# Mutating a minibinder against the sigma factor SigW

SigW is a bacterial extracytoplasmic function (ECF) sigma factor, a protein that directs RNA polymerase to particular promoters.

Target sequence: MKNISMKSTQLIEDSYTNYHHSVYLYIYYRIAHKEEAEDLAQDVYVRLMDYDRMLCAETIKYFIFTIARNLVTDYLRRYYKRQEVTSYLYEHTVAYTNETELRVVANDLEACEKYRLSLLPPRRRTIYAMSRFEDKSISDISAELNLSHRTVENHLRIGRHEVREFIKQCI

The site was a largely helical surface, where the aromatic rings of target Y26, Y28, Y29, Y62 and F65 lay alongside the positive charges of R30 and R69. The binder was a helical protein of 67 residues.

Starting design: NEDLRAEAEDLRRSGESPEEIGMGIFDIFDQYANIDDSEDMDLLFEIIAALDEGDLDEAFRALVRVQ

Modelled complex:
């Protein structure tokens, strides 16, 4: 039984040389944390070894960036879940499965709102929070972020819709 | 895509650092693109390559090709 072929090992090593910096940039521009982005970029290549029989030179870059996207998504989801779960667990001192924790958060309308916010793209989340929690007008947000009124309005429209639809499912 | 073009123009005019512009470009890309689609995945590679070279104009040209 072979663990990893010499061809697959060489492909992975070549892909590291060719794509590591680009993978790091993609992750960093998504999460904005240098050390965490470096760690996730390394994790991409660890995960890539699990697919060794599926690798070829023409498609390996698509595997790499698909893994990177999934790690970023998981990182952002865990980051927001950790903040909410830590606060809840501190008050209740209980161990939860992820499904149980999400269900408890979904039954509290404020927690539902915050959870759904964590799934929004970062800029849309920021704009939503400025309007919703800081009571800033479209003009204030537009000026502070140097964005047009149209751009701010579009982010608020989409963000409010997505949060509202999720909250309706919570009640 | 008119909404994408408007957001890209606002970002280009924002006066933010190249690093912050790069973050904004990927925010816009993530809103409108589907990386499971091969055409959008190819545009992602063009954007990454342009940013790696510091060519913001090329990055924006690739971004606005997302439909």
């Amino acid at each position: 039984m072979k663990n990893i072929s010499m061809k697959s090992t060489q492909l992975i090593e070549d892909s590291y040389t060719n794509y590591h910096h680009s993978v790091y940039l993609y992750i960093y521009y998504r999460i904005a944390h240098k050390e965490e982005a470096e760690d996730l970029a390394q994790d991409v290549y660890v995960r890539l070894m699990d697919y060794d029989r599926m690798l070829c030179a023409e498609t390996i870059k698509y595997f790499i960036f698909t893994i990177a996207r999934n790690l970023v998504t998981d990182y952002l989801r865990r980051y927001y879940k950790r903040q909410e779960v830590t606060s809840y667990l501190y008050e209740h001192t209980v161990a939860y499965t992820n499904e149980t924790e999400l269900r408890v958060v979904a039954n509290d309308l404020e927690a539902c709102e915050k959870y759904r916010l964590s799934l929004l793209p970062p800029r849309r989340r920021t704009i939503y929070a400025m309007s919703r929690f800081e009571d800033k007008s479209i003009s204030d947000i537009s000026a502070e972020l140097n964005l047009s009124h149209r751009t701010v309005e579009n982010h608020l429209r989409i963000g409010r819709h997505e949060v509202r639809e999720f909250i309706k499912q919570c009640i | 895509n008119e909404d994408l073009r408007a957001e890209a123009e606002d970002l280009r005019r924002s006066g933010e650092s190249p690093e912050e512009i790069g973050m904004g470009i990927f925010d816009i890309f993530d809103q409108y693109a589907n990386i499971d689609d091969s055409e959008d995945m190819d545009l992602l590679f063009e954007i990454i390559a342009a940013l790696d070279e510091g060519d913001l104009d090329e990055a924006f040209r690739a971004l606005v090709r997302v439909q």

Binder helices 2 and 3 and the loop between them covered this surface, while helix 1 reached a stretch around target S148 and T151. All structures and outcomes here come from computation, and none was measured. Each trial mutated the best design so far, called the working design, and was compared with it.

## Trial 1: D30V

Binder D30, in helix 2, lay against target R30 and formed a salt bridge with it. Checked in silico, D30V looked like a large downgrade and was dropped. The variant could not be placed reliably on the target. Losing the charge pair may have mattered in this particular sequence, but there were no trustworthy contacts to examine.

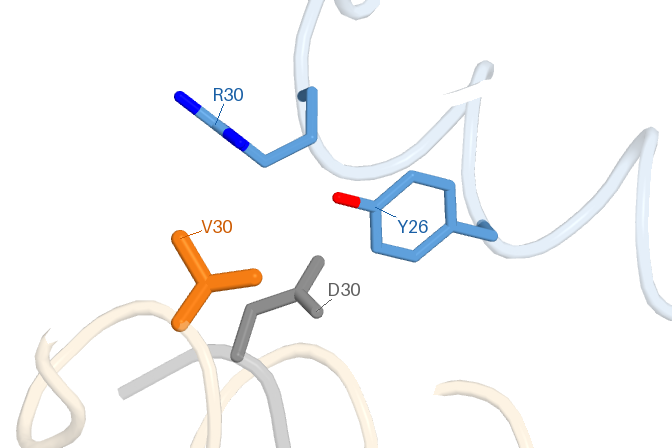
D30V beside target Y26 and R30, with the old side chain in gray, the new one in orange and target residues in blue. The close-ups each come from a single predicted structure, whose polar contacts are dashed; a bond that most other predictions lack is treated as absent in the text.

## Trial 2: F26D

Binder F26, also in helix 2, rested against target Y26 and Y29. In the computational screen, F26D was predicted to weaken binding greatly, so it was discarded. No dependable binding arrangement emerged. Burying aspartate between tyrosines would probably strip water from its charge with little compensation.

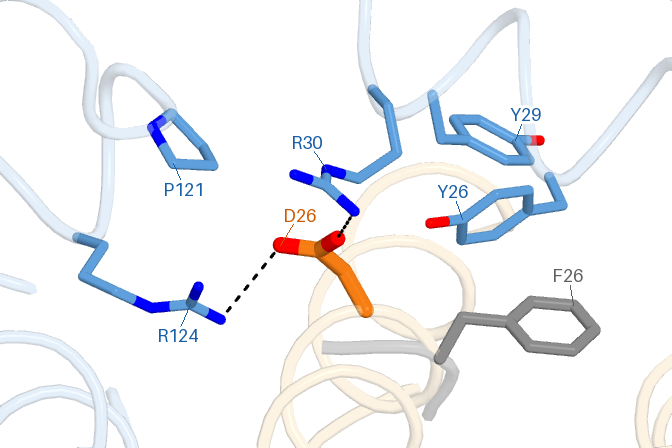
F26D with target Y26, Y29, R30, P121 and R124.

## Trial 3: F26M

This mutation replaced the same binder ring, which touched target Y26 and Y29, with methionine. F26M yielded a much tighter predicted binder and became the working design. M26 kept the tyrosine contacts and also reached target R30. Elsewhere, binder I35 met target F65, and binder M41 met target K61. A flexible, nonpolar chain probably fitted this space better than a rigid ring.

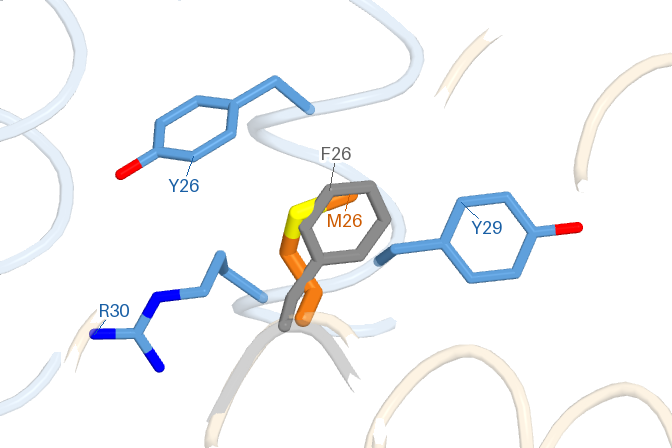
F26M with target Y26, Y29 and R30, the old binder overlaid on the new pose.

## Trial 4: M26W

Binder M26 now sat among target Y26, Y29 and R30. When M26W was tried, modelled binding dropped sharply, and methionine stayed. Tryptophan touched the same residues, but binder D30 stopped packing against target R30, and binder L44 lost target Y26. The bulky indole may have pushed neighboring parts of the interface apart.

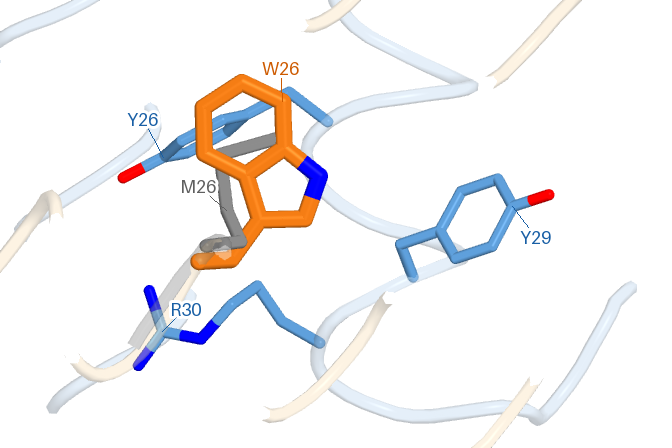
M26W with target Y26, Y29 and R30, the old binder overlaid on the new pose.

## Trial 5: G22V

Binder G22, in helix 2, only grazed target Y29. Following G22V, the binder was expected to bind far more weakly, so glycine was retained. Valine made fuller contact with target Y29, but binder M23 lost that ring, and binder E19 lost its hydrogen bond and packing with target Y28. Glycine's lack of a side chain probably allowed helix 2 to approach closely.

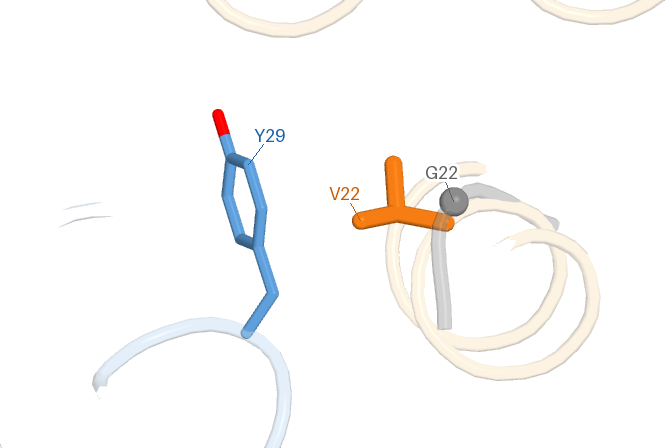
G22V with target Y29, the old binder overlaid on the new pose.

## Trial 6: D30F

In the working design, binder D30 contacted target Y26 and R30, with a hydrogen bond to the tyrosine and a salt bridge to the arginine. In silico, D30F looked like a major step down and was rejected. The prediction gave no reliable complex. Phenylalanine could make neither polar interaction, and its ring may have been too large to offer useful packing in exchange.

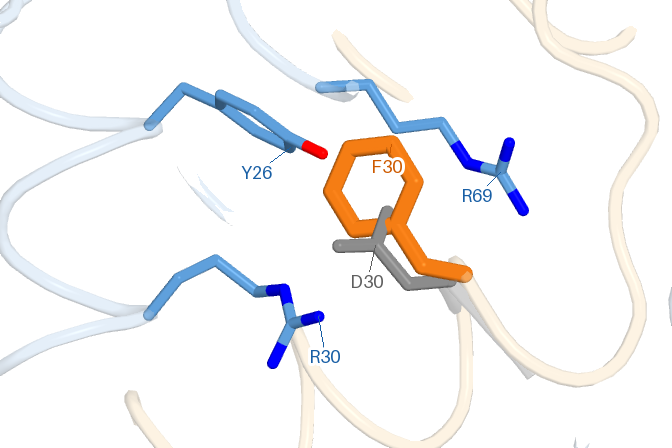
D30F with target Y26, R30 and R69, the variant overlaid on the earlier design's pose.

## Trial 7: M41L

Binder M41, in helix 3, nestled against target K61, Y62 and F65. The screen predicted that M41L would leave binding about unchanged, and methionine was kept. Leucine had the same partners, while binder F45 gained contact with target S22. A hydrophobic side chain of similar size apparently did the same job.

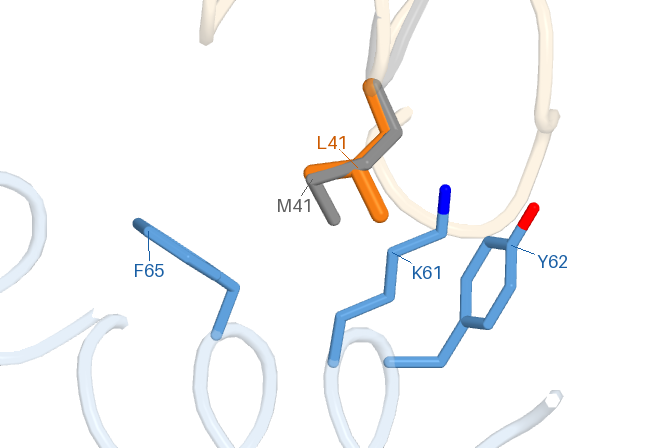
M41L with target K61, Y62 and F65, the old binder overlaid on the new pose.

## Trial 8: L44F

Binder L44, a turn further along helix 3, touched target Y26 and F65. L44F gave a much looser predicted binder and was set aside. Phenylalanine still met those rings, but binder M41 lost target K61, and binder I48 lost target F65. As with M26W, extra bulk seems to have preserved local contacts at the neighbors' expense.

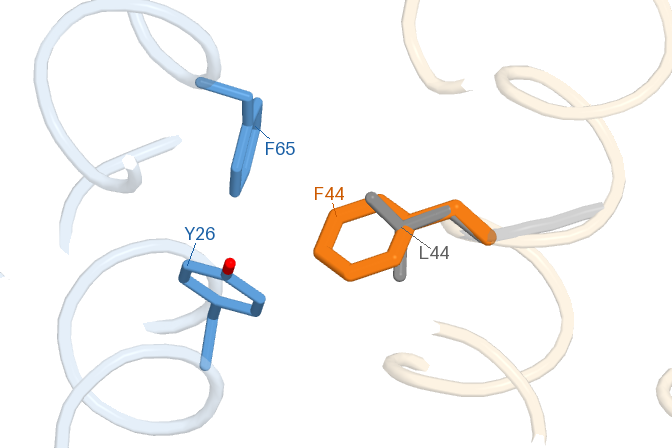
L44F with target Y26 and F65, the old binder overlaid on the new pose.

## Trial 9: M41Q

Glutamine next replaced binder M41, the partner of target K61, Y62 and F65. With M41Q, computed binding fell steeply, and the mutation was not kept. The binder shifted on the target, and Q41 retained only target Y62. Since leucine had been tolerated and glutamine is close to methionine in size, the likely problem was a polar amide on a nonpolar patch.

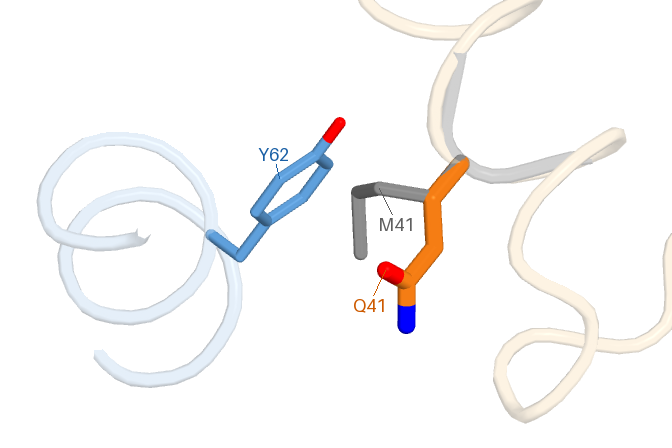
M41Q with target Y62, the old binder overlaid on the new pose.

## Trial 10: D30V

Binder D30 still made its hydrogen bond to target Y26 and its salt bridge to target R30. Following D30V, the binder was predicted to bind more strongly, and the mutation joined F26M in the working design. Valine lay against target R30, while binder A6 gained target R150 and binder F45 gained target S22.

Arginine's stem is nonpolar, so a compact hydrophobic residue can pack there without pairing with the charge. Yet the same mutation had fared very badly in trial 1, where the only difference was phenylalanine at binder position 26, one helical turn away. Perhaps flexible M26 let valine settle where F26 had not. A mutation's value can depend on its neighbors.

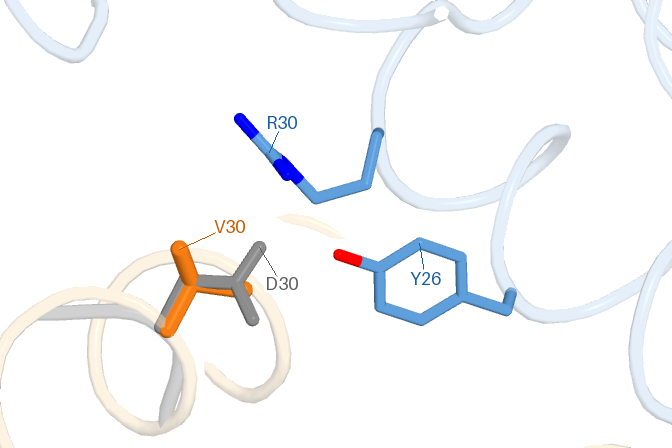
D30V with target Y26 and R30, the old binder overlaid on the new pose.

## Trial 11: M23S

Binder M23, in helix 2, leaned on target Y29 and A32. Checked computationally, M23S looked like a wash, so M23 remained. Serine gave up target A32 but still touched Y29 and formed a hydrogen bond to its backbone. That bond may have offset the lost packing.

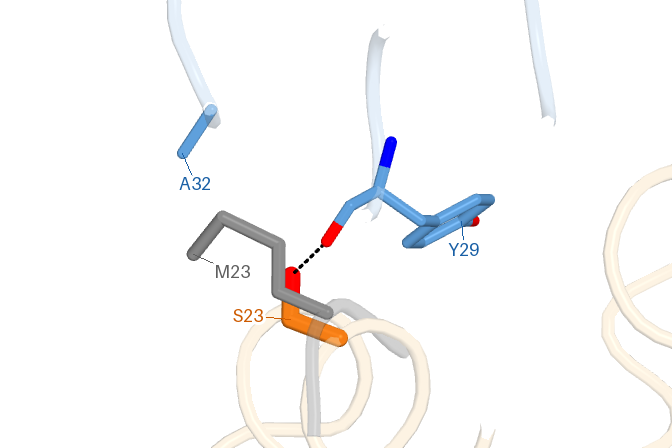
M23S with target Y29 and A32.

## Trial 12: G22F

Phenylalanine was placed at binder G22, which had only brushed target Y29. G22F was predicted to weaken binding severely and was discarded. No credible placement on the target was found. Together with G22V, this suggested that there was little room for a side chain here.

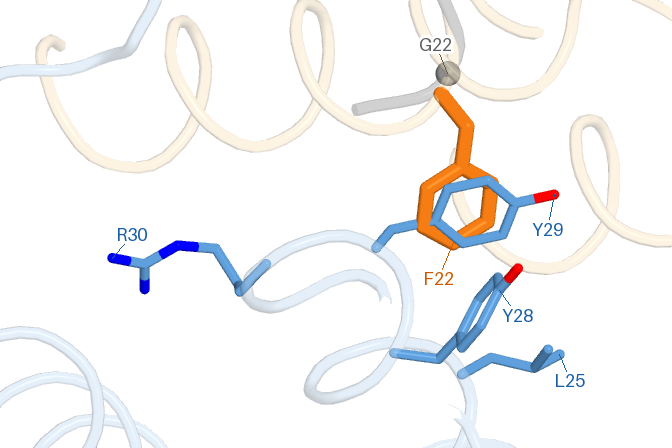
G22F with target L25, Y28, Y29 and R30, the variant overlaid on the earlier design's pose.

## Trial 13: E53A

Binder E53, in helix 3, had no consistent partner on the target. E53A yielded a binder computed to be about equivalent to the working design and was not carried forward. Alanine likewise made no lasting contact. Binder A6 lost target R150, which suggested that this helix 1 contact contributed little.

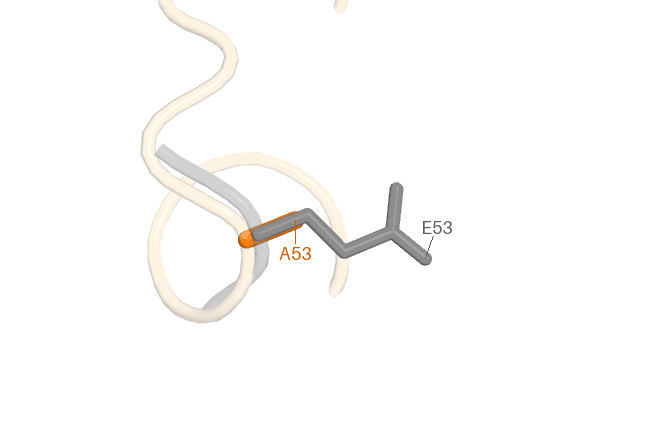
E53A, with no target residue near enough to be drawn.

## Trial 14: M23Y

This mutation put tyrosine where binder M23 touched target Y29 and A32. When M23Y was tried, modelled binding dropped, and methionine stayed. Tyrosine kept those partners and added packing and a hydrogen bond with target Y28, while binder D36 gained a salt bridge to target R69. These gains did not explain the decline, a reminder that added contacts need not improve a design.

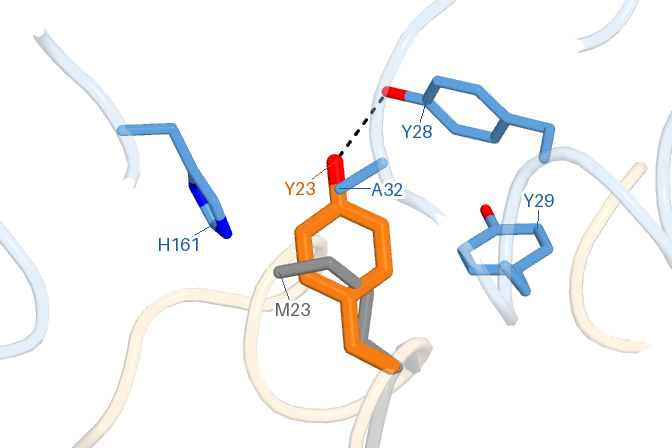
M23Y with target Y28, Y29, A32 and H161, the old binder overlaid on the new pose.

## Trial 15: D36L

Binder D36, in the loop between helices 2 and 3, made only glancing contact with target Y62 and T66. After D36L, the binder was expected to bind more strongly, and this became the working design. Leucine packed against target Y62, probably suiting the ring better than a carboxylate had. The binder also shifted: its A6 lost target R150, and its D10 lost hydrogen bonds to target S148 and T151. Those helix 1 contacts appeared to be dispensable.

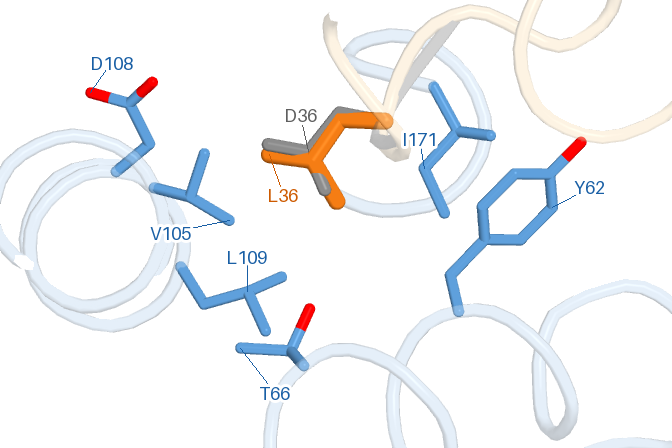
D36L with target Y62, T66, V105, D108, L109 and I171, the old binder overlaid on the new pose.

## Trial 16: Y32Q

Binder Y32, in helix 2, had no persistent contact with the target. In silico, Y32Q looked neither better nor worse, so tyrosine was kept. Glutamine found no stable partner either, although the binder moved and its D52 gained packing against target H21. Position 32 probably contributed little to the interface.

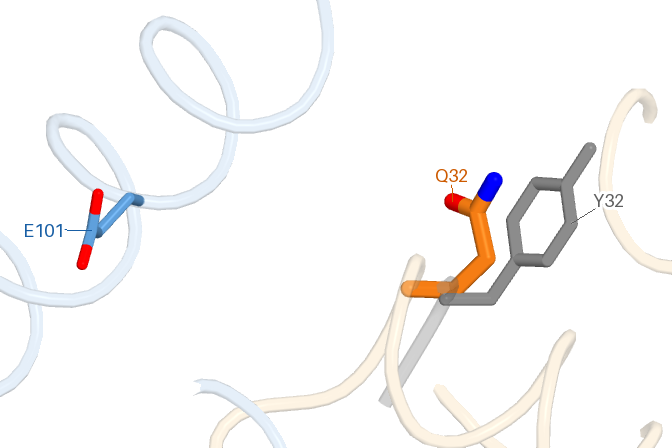
Y32Q with target E101.

## The final design

The best design came from trial 15 and carried F26M, D30V and D36L. It was predicted to bind far better than the starting design, and its interface was modelled with confidence.

Final sequence: NEDLRAEAEDLRRSGESPEEIGMGIMDIFVQYANILDSEDMDLLFEIIAALDEGDLDEAFRALVRVQ

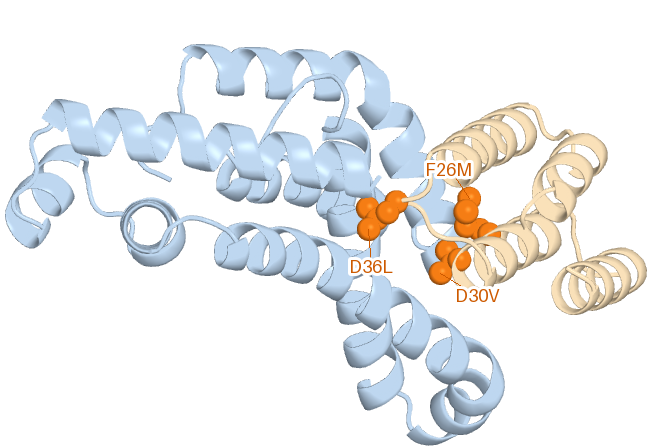
The whole final complex, with the target in pale blue, the binder in pale orange and side chains that differ from the start as orange spheres.

## What SigW wants from a binder

The predictions favored nonpolar side chains of moderate size against the target's aromatic surface. On binder helix 2, that meant flexible M26 among target Y26, Y29 and R30, compact V30 once M26 was present, and G22 leaving room for target Y29. In the loop, binder L36 suited target Y62. On helix 3, the predictions favored methionine or leucine at binder position 41, against target K61, Y62 and F65, and leucine at position 44, against target Y26 and F65.

Binder I35, F45, I48 and L51 extended the hydrophobic face. Binder E19 and D52 formed hydrogen bonds to target Y28 and H21, respectively, and binder D27 formed a salt bridge with target R30. None of these was mutated, so their individual importance remained untested.

The predictions disfavored valine or phenylalanine at binder position 22, the aromatic rings tried at 23, 26, 30 and 44, aspartate at 26 and glutamine at 41. They tolerated serine at 23, glutamine at 32 and alanine at 53. Overall, they favored side chains that fitted the available space without displacing their neighbors.